The surface this binder covers is a mixed one: hydrophobic side chains rising from the target's strands, aromatic rings and arginines along a neighbouring helix, and exposed aspartates that can accept hydrogen bonds. It belongs to a SnoaL-like domain-containing protein from Rhodoplanes. The binder is a 63-residue minibinder with four helices. All structures and binding outcomes here are computed predictions, with no experiment behind them.

Target sequence: MVAEPNGGGGRDRGALLQVLTALEVDYWHEVDLHHGREGHGFYVPDGLFVIGDTRMEGRDAVRGFYAWREARGARTARHVVTNFRIDRAGEDEATLRCILLLYAADGEPVLPSLPAIMIADVTSDCVRQDGRWLYRSHVLTPVFMGGVAPTIPPAAEP

Starting binder: MKRKLELKELFKKMGLPDMYASLSPKSIADMEEALEELDEKIPGMPYEERERKGKGLIIAMFV

Structure prediction before any mutation:
Amino acid sequence: MVAEPNGGGGRDRGALLQVLTALEVDYWHEVDLHHGREGHGFYVPDGLFVIGDTRMEGRDAVRGFYAWREARGARTARHVVTNFRIDRAGEDEATLRCILLLYAADGEPVLPSLPAIMIADVTSDCVRQDGRWLYRSHVLTPVFMGGVAPTIPPAAEP
Amino acid sequence: MKRKLELKELFKKMGLPDMYASLSPKSIADMEEALEELDEKIPGMPYEERERKGKGLIIAMFV
Repeated sequence: MVAEPNGGGGRDRGALLQVLTALEVDYWHEVDLHHGREGHGFYVPDGLFVIGDTRMEGRDAVRGFYAWREARGARTARHVVTNFRIDRAGEDEATLRCILLLYAADGEPVLPSLPAIMIADVTSDCVRQDGRWLYRSHVLTPVFMGGVAPTIPPAAEP
Repeated sequence: MKRKLELKELFKKMGLPDMYASLSPKSIADMEEALEELDEKIPGMPYEERERKGKGLIIAMFV
């Protein structure tokens, strides 16, 4: 393996990482603090949002999902994204990967501190269009789904 | 008579019975309503595929 010159390649990859990280962080900020009302605008017109086996195809489906989510009533969520890495990069295409920790409960803050209800791998297939990076596909793959922590009494009944 | 999707059973099959038990009554009612609507809209679909879609709906409702 021949080491690449430090600086040029690193700066290009670092600048791309910063921009794509901002896209992902801004998306979950929209979901967490603005009910996801503008979340569809983070996608290309035929973009794909996938949560496990649930697919939202196109901006209208994404808009409908978040409208449905908001209509269910008050829910507080925080999508904490971290461990960002670029998996693949081209001139106008890139894949960003990260880990998502989802904390959520019904009601308004301040709420009890509970374990994350989901930890997911996120794969963000991004394209650059008109100077903007957008999701072509945005895939959440659950890795852990939370049960009740041992200090929180279960109400399970057979 | 088609086998119906049941919320508690889906959580159990997902390995999350404690998560189901921790849901508020409102969340349970909302999820049950959504699950019934899904199940009634796809009556010709095999149970295994309806089950898969039901599990997906549950996961999506947390996002």

At the outset, the binder's fourth helix lies along the target's Thr54, Phe65 and Trp68, and its terminal Val63 nestles against the target's Trp28 and Ile51. Binder residues Leu16 and Met19 cover the target's Met145, while Ser24 and Ser27 hydrogen-bond to the target's Asp106. Each step applies one or more swaps to the working design, the best one so far.

The first step is F62Y, and its predicted binding resembles that of the working design. The binder's Phe62, in helix 4, rests on the target's Ile117 and Met145. Tyrosine keeps Ile117 and hydrogen-bonds to the target's Asp106, but the pose shifts, the Met145 contact goes, and the binder's Leu57 leaves the target's Trp68. Gains and losses seem to cancel, and Phe62 stays.

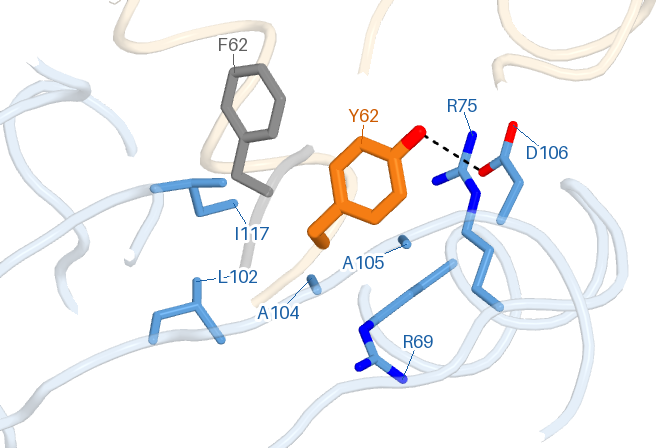
F62Y, with the old side chain in gray, the new one in orange, and target residues including Arg75, Asp106 and Ile117 in blue. The close-ups each come from a single predicted structure, whose polar contacts are dashed; the text goes by what most predictions agree on, which may be fewer bonds.

The K8Q/L16M/F62W variant is predicted to bind less tightly than the working design. In the binder, Lys8 of helix 1 has no steady partner on the target, while Leu16 and Phe62 share the target's Met145. The variant cannot be placed reliably. Tryptophan may be too bulky here, but no single swap can be blamed.

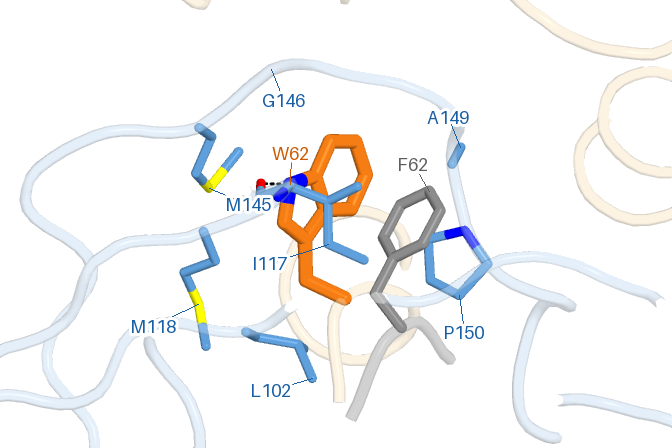
F62W, shown with the target's Leu102, Ile117, Met118 and Met145.

V63P brings a loss of predicted affinity. The binder's Val63 touches the target's Trp28, Ile51 and Leu140, and its backbone hydrogen-bonds to Arg69 and His79. With proline, no dependable binding position emerges. Its ring restricts the backbone and could upset both kinds of contact, and valine is retained.

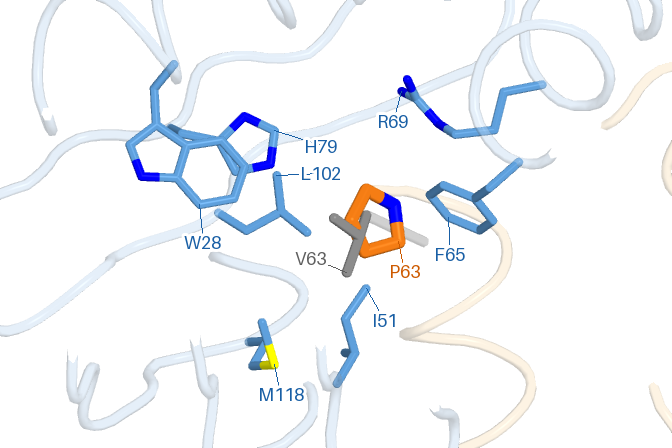
V63P among the target's Trp28, Ile51, Arg69 and His79.

After M19L, the binder is expected to hold the target about as tightly as the working design does. Met19, in the binder's second helix, lies against the target's Ile117, Met145 and Gly146. In a shifted pose, leucine meets Ala105, Leu114 and Ile117. One hydrophobic patch is apparently traded for a comparable one, and the swap is not adopted.

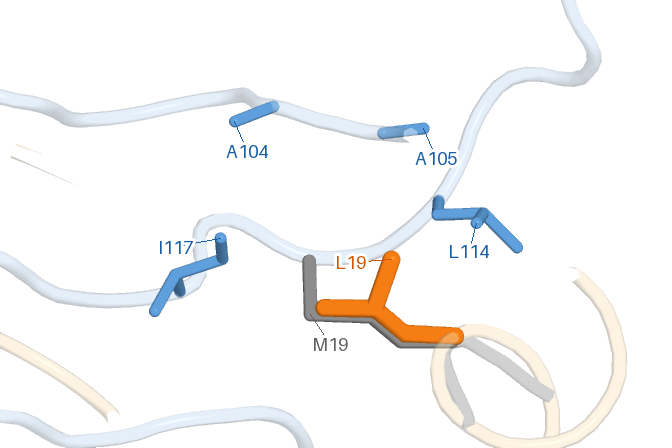
M19L beside the target's Ala105, Leu114 and Ile117, with the old binder overlaid on the new pose.

Modelled binding by the M19N variant also matches the working design. The pose moves again, and the smaller, polar asparagine exchanges methionine's partners for the target's Leu114. The binder's Leu16 takes over the target's Ile117 and Gly146, which may compensate. Met19 remains.

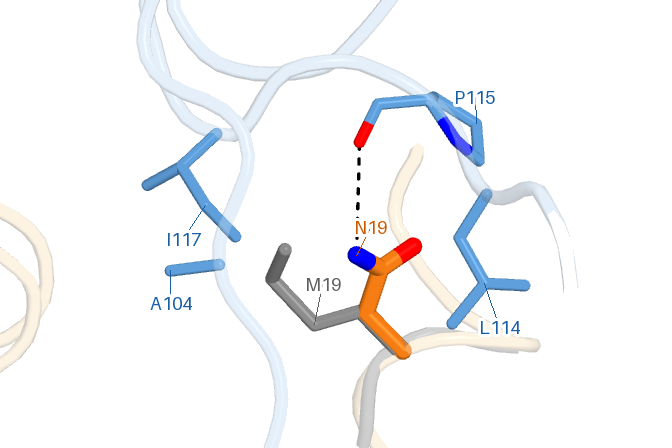
M19N near the target's Leu114, Pro115 and Ile117, with the old binder overlaid on the new pose.

The S27E variant is computed to bind about as tightly as the working design. In helix 3, the binder gives up a hydrogen bond to the target's Asp106 and puts a negative charge beside that aspartate. This looks unfavorable, so the contacts do not explain the tie. Serine stays.

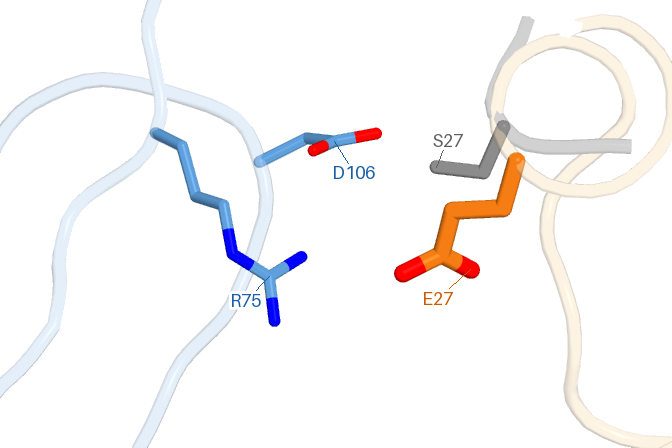
S27E next to the target's Arg75 and Asp106.

With L16D/K26W/M61Q, predicted affinity falls. Beforehand, the binder's loop residue Leu16 covers the target's Met145, Lys26 in helix 3 grazes the target's Arg72, and Met61 in helix 4 leans on the target's Trp68 and Arg72. Afterwards, the binder's placement is uncertain. Making hydrophobic contact residues polar is a plausible cause, though the swaps are not tested separately.

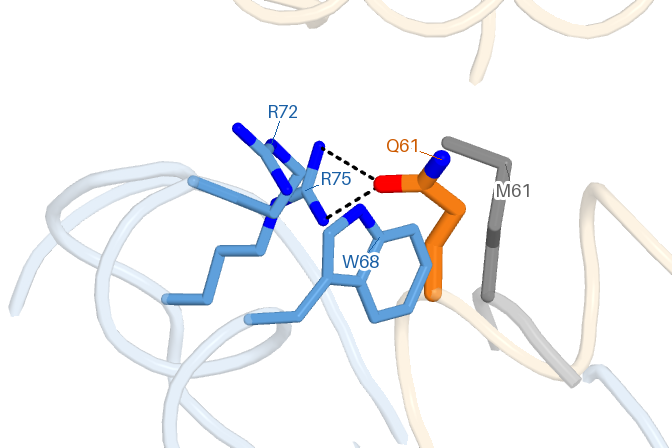
M61Q with the target's Trp68, Arg72 and Arg75.

After D30A/K53L/G56S, the binder is predicted to grip more tightly than the working design does. Its Gly56, in helix 4, offers only a backbone hydrogen bond to the target's Thr54. Serine keeps this and adds bonds to the Thr54 side chain and the target backbone at Ile51, Asp53 and Thr54. A small hydroxyl suits such exposed backbone groups.

Meanwhile the binder's Ala30 and Lys26 settle against the target's Arg72, and its Leu53 only brushes the target's Asp53, where lysine had no steady contact. Serine has the most visible role, but the credit belongs to the set. All three swaps enter the working design.

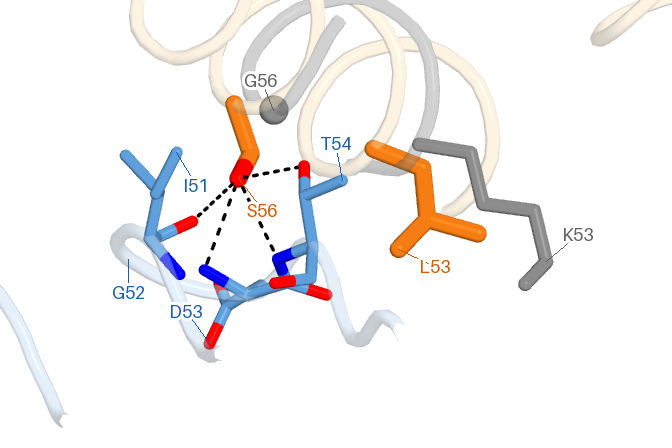
G56S and K53L beside the target's Ile51, Gly52, Asp53 and Thr54.

M19L comes up again on this new background, and its predicted binding surpasses that of the working design. The pose shifts, taking binder position 19 from the target's Ile117, Met145 and Gly146 to Val148 and Ala149. The binder's Ser22 joins it there, while Ser24 lets go of the target's Asp106. The value of a swap evidently depends on the surrounding sequence. Leu19 is carried forward.

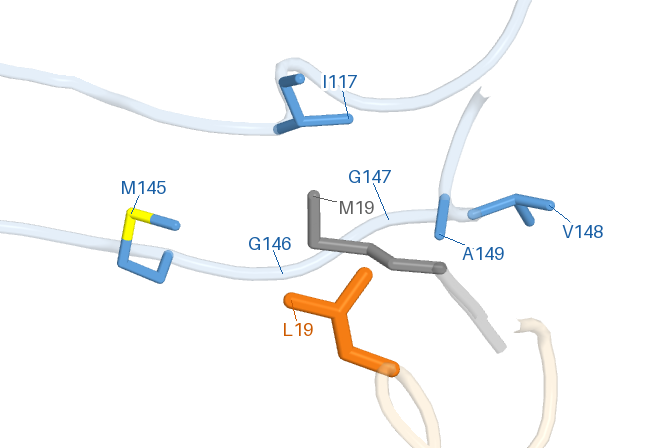
M19L with the target's Ile117 and the stretch from Met145 to Ala149.

The L19E/S27Q/A30S variant is predicted to bind far less tightly than the working design. In the current pose, the binder's Leu19 meets the target's Val148 and Ala149, while Ser27 and Ala30 in helix 3 touch the target's Ile152. The variant finds no convincing fit. Added charge and polarity may suit these hydrophobic partners poorly, though each swap's share is unknown.

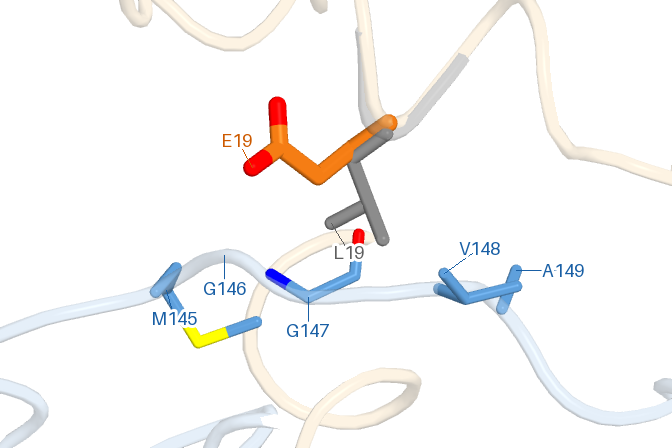
L19E near the target's Met145, Val148 and Ala149, with the variant overlaid on the earlier design's pose.

S22A gives a large loss in predicted affinity. The binder's Ser22, in helix 2, touches the target's Val148 and hydrogen-bonds to the backbone of Ala149. Alanine lacks the hydroxyl and ends up just skimming the target's Asp106, as the binder moves and its Leu19 loses both partners. That hydrogen bond probably helps secure this pose, and Ser22 stays.

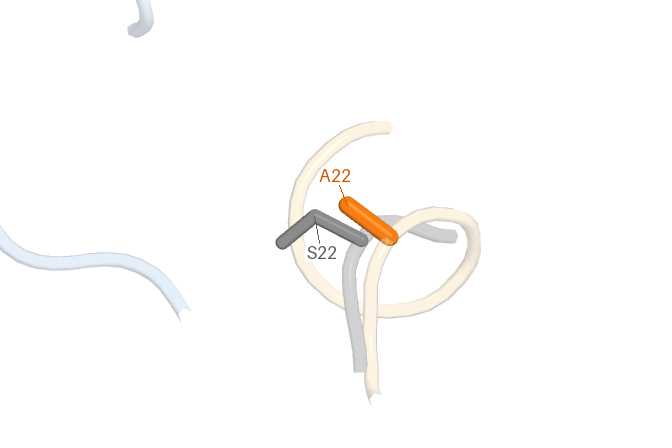
S22A, with the old binder overlaid on the new pose and no target residue near enough to draw.

After I59L, the binder's modelled hold is looser than the working design's. Ile59, in the binder's fourth helix, sits on the target's Pro142 and Met145. Leucine keeps Met145 but trades Pro142 for Ile51 and Met118. The two side chains are equal in size, so branching seems to matter. Isoleucine is kept.

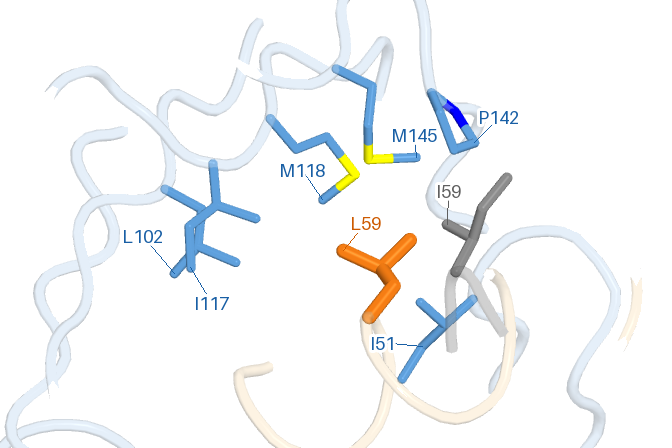
I59L among the target's Ile51, Met118, Pro142 and Met145.

Predicted binding by the F62Q variant far surpasses that of the working design. The binder's Phe62 by now touches the target's Ile117, Met145, Ala149, Pro150 and Ile152. Glutamine keeps only Ile117, along with the backbone hydrogen bond to the target's Arg75. As the pose shifts, binder residues Leu19 and Ser22 leave the target's Val148, Ser24 regains the target's Asp106, and Lys26 returns to the target's Arg72.

The slimmer, flexible side chain may let the whole binder seat better, even though it touches less itself. Gln62 joins the working design.

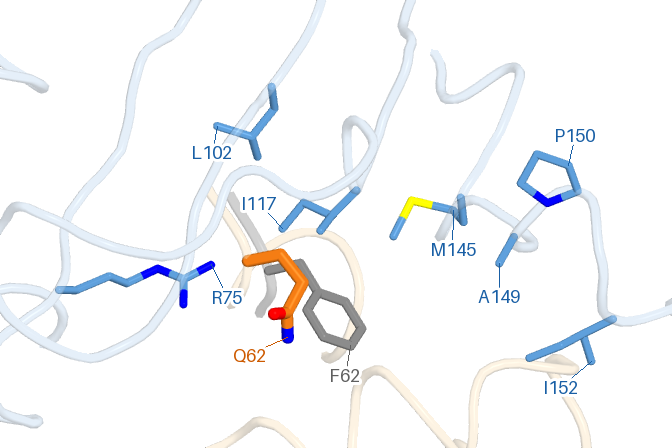
F62Q with the target's Arg75, Ile117, Met145 and Ile152.

The K2P/R3K/F11H variant is expected to bind less tightly than the working design. These positions, in the binder's opening loop and first helix, make no steady target contact before or after. Elsewhere, the binder's Arg52 gains packing against the target's Asp53, and its Ala34 loses the target's Trp68. The contacts offer little explanation, though an effect on the binder's own fold is possible.

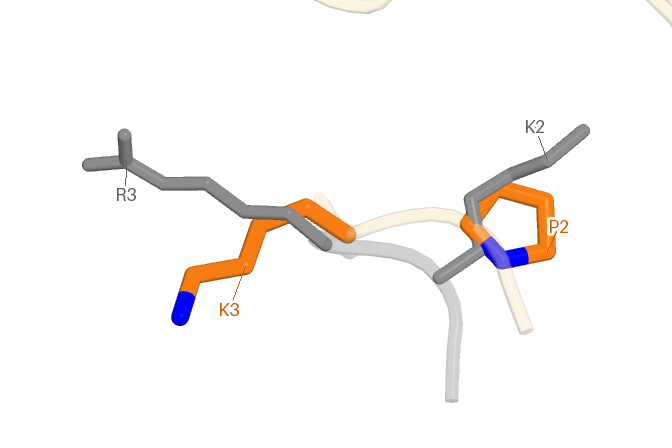
K2P and R3K, with no target residue close enough to show.

A60I leads to a steep drop in predicted affinity. The binder's Ala60, in helix 4, fits against the target's Ile51 and Thr54. Isoleucine reaches Met56 and Phe65 as well, but the binder's Gln62 and Val63 lose their packing against the target's Ile117 and His79, respectively. The extra bulk likely displaces the end of the helix, and alanine stays.

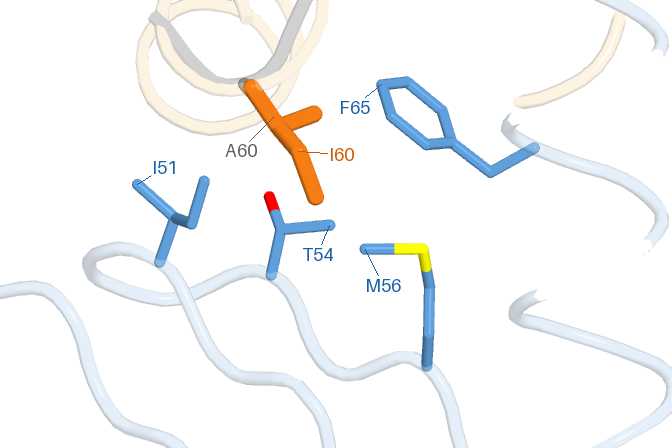
A60I against the target's Ile51, Thr54, Met56 and Phe65.

After L16A/L19R/A30I, the binder is predicted to hold on far more loosely than the working design does. Shortening its Leu16 gives up the target's Met145 and leaves only a faint touch on Gly146 and Gly147. The binder's Arg19 keeps the target's Ile117 and bonds to the backbone of Pro115, while its Ile30 adds the target's Ala71 to Trp68 and Arg72. Lost hydrophobic cover, a charge beside a nonpolar patch, or crowding could each contribute.

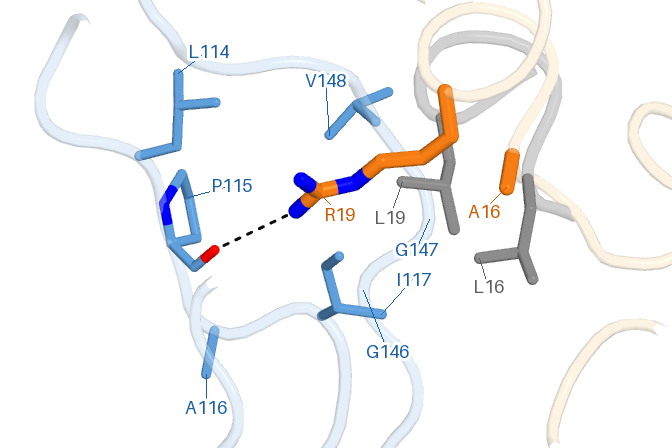
L19R and L16A near the target's Pro115, Ile117, Gly146 and Gly147.

The best design overall is the one reached with F62Q. It carries M19L/D30A/K53L/G56S/F62Q, has a confidently modelled interface, and is predicted to bind far better than the start.

Final binder: MKRKLELKELFKKMGLPDLYASLSPKSIAAMEEALEELDEKIPGMPYEERERLGKSLIIAMQV

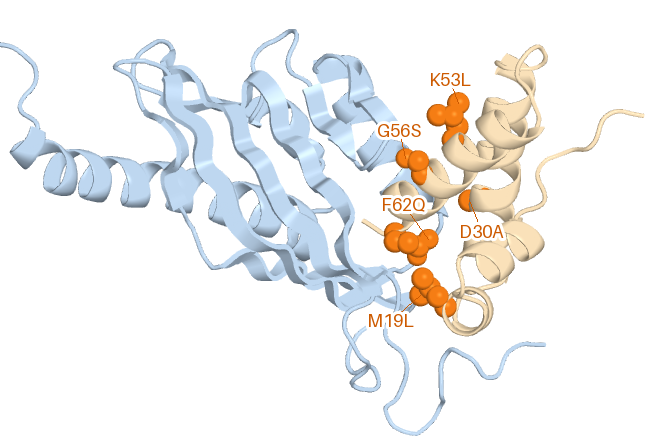
The final complex, with the target in pale blue, the binder in pale orange, and side chains that differ from the start as orange spheres.

Against this target, the predictions favor a binder anchored by its fourth helix and tail. That means a small hydroxyl at 56 for the target backbone around Asp53 and Thr54, isoleucine at 59 for the target's Pro142 and Met145, and little more than a methyl at 60. Methionine at 61 covers the target's Trp68, glutamine is preferred to phenylalanine at 62, and valine at 63 fits by the target's Trp28 and Ile51 while its backbone bonds to Arg69 and His79.

Around that anchor, the favored binder has leucines at 16 and 19 for the target's Met145 and Ile117, serines at 24 and 27 for the target's Asp106, and alanine at 30 against the target's Trp68 and Arg72. The predictions argue against bulk at 60, leucine at 59, proline at 63 and, at least in the pose where it bonds to the target, removing the hydroxyl at 22. Charges at binder positions 16 and 19 also look risky, though they appear only alongside other swaps. Above all, the predictions favor judging a swap by how the whole binder sits, since a side chain can gain neighbours while the interface gets worse.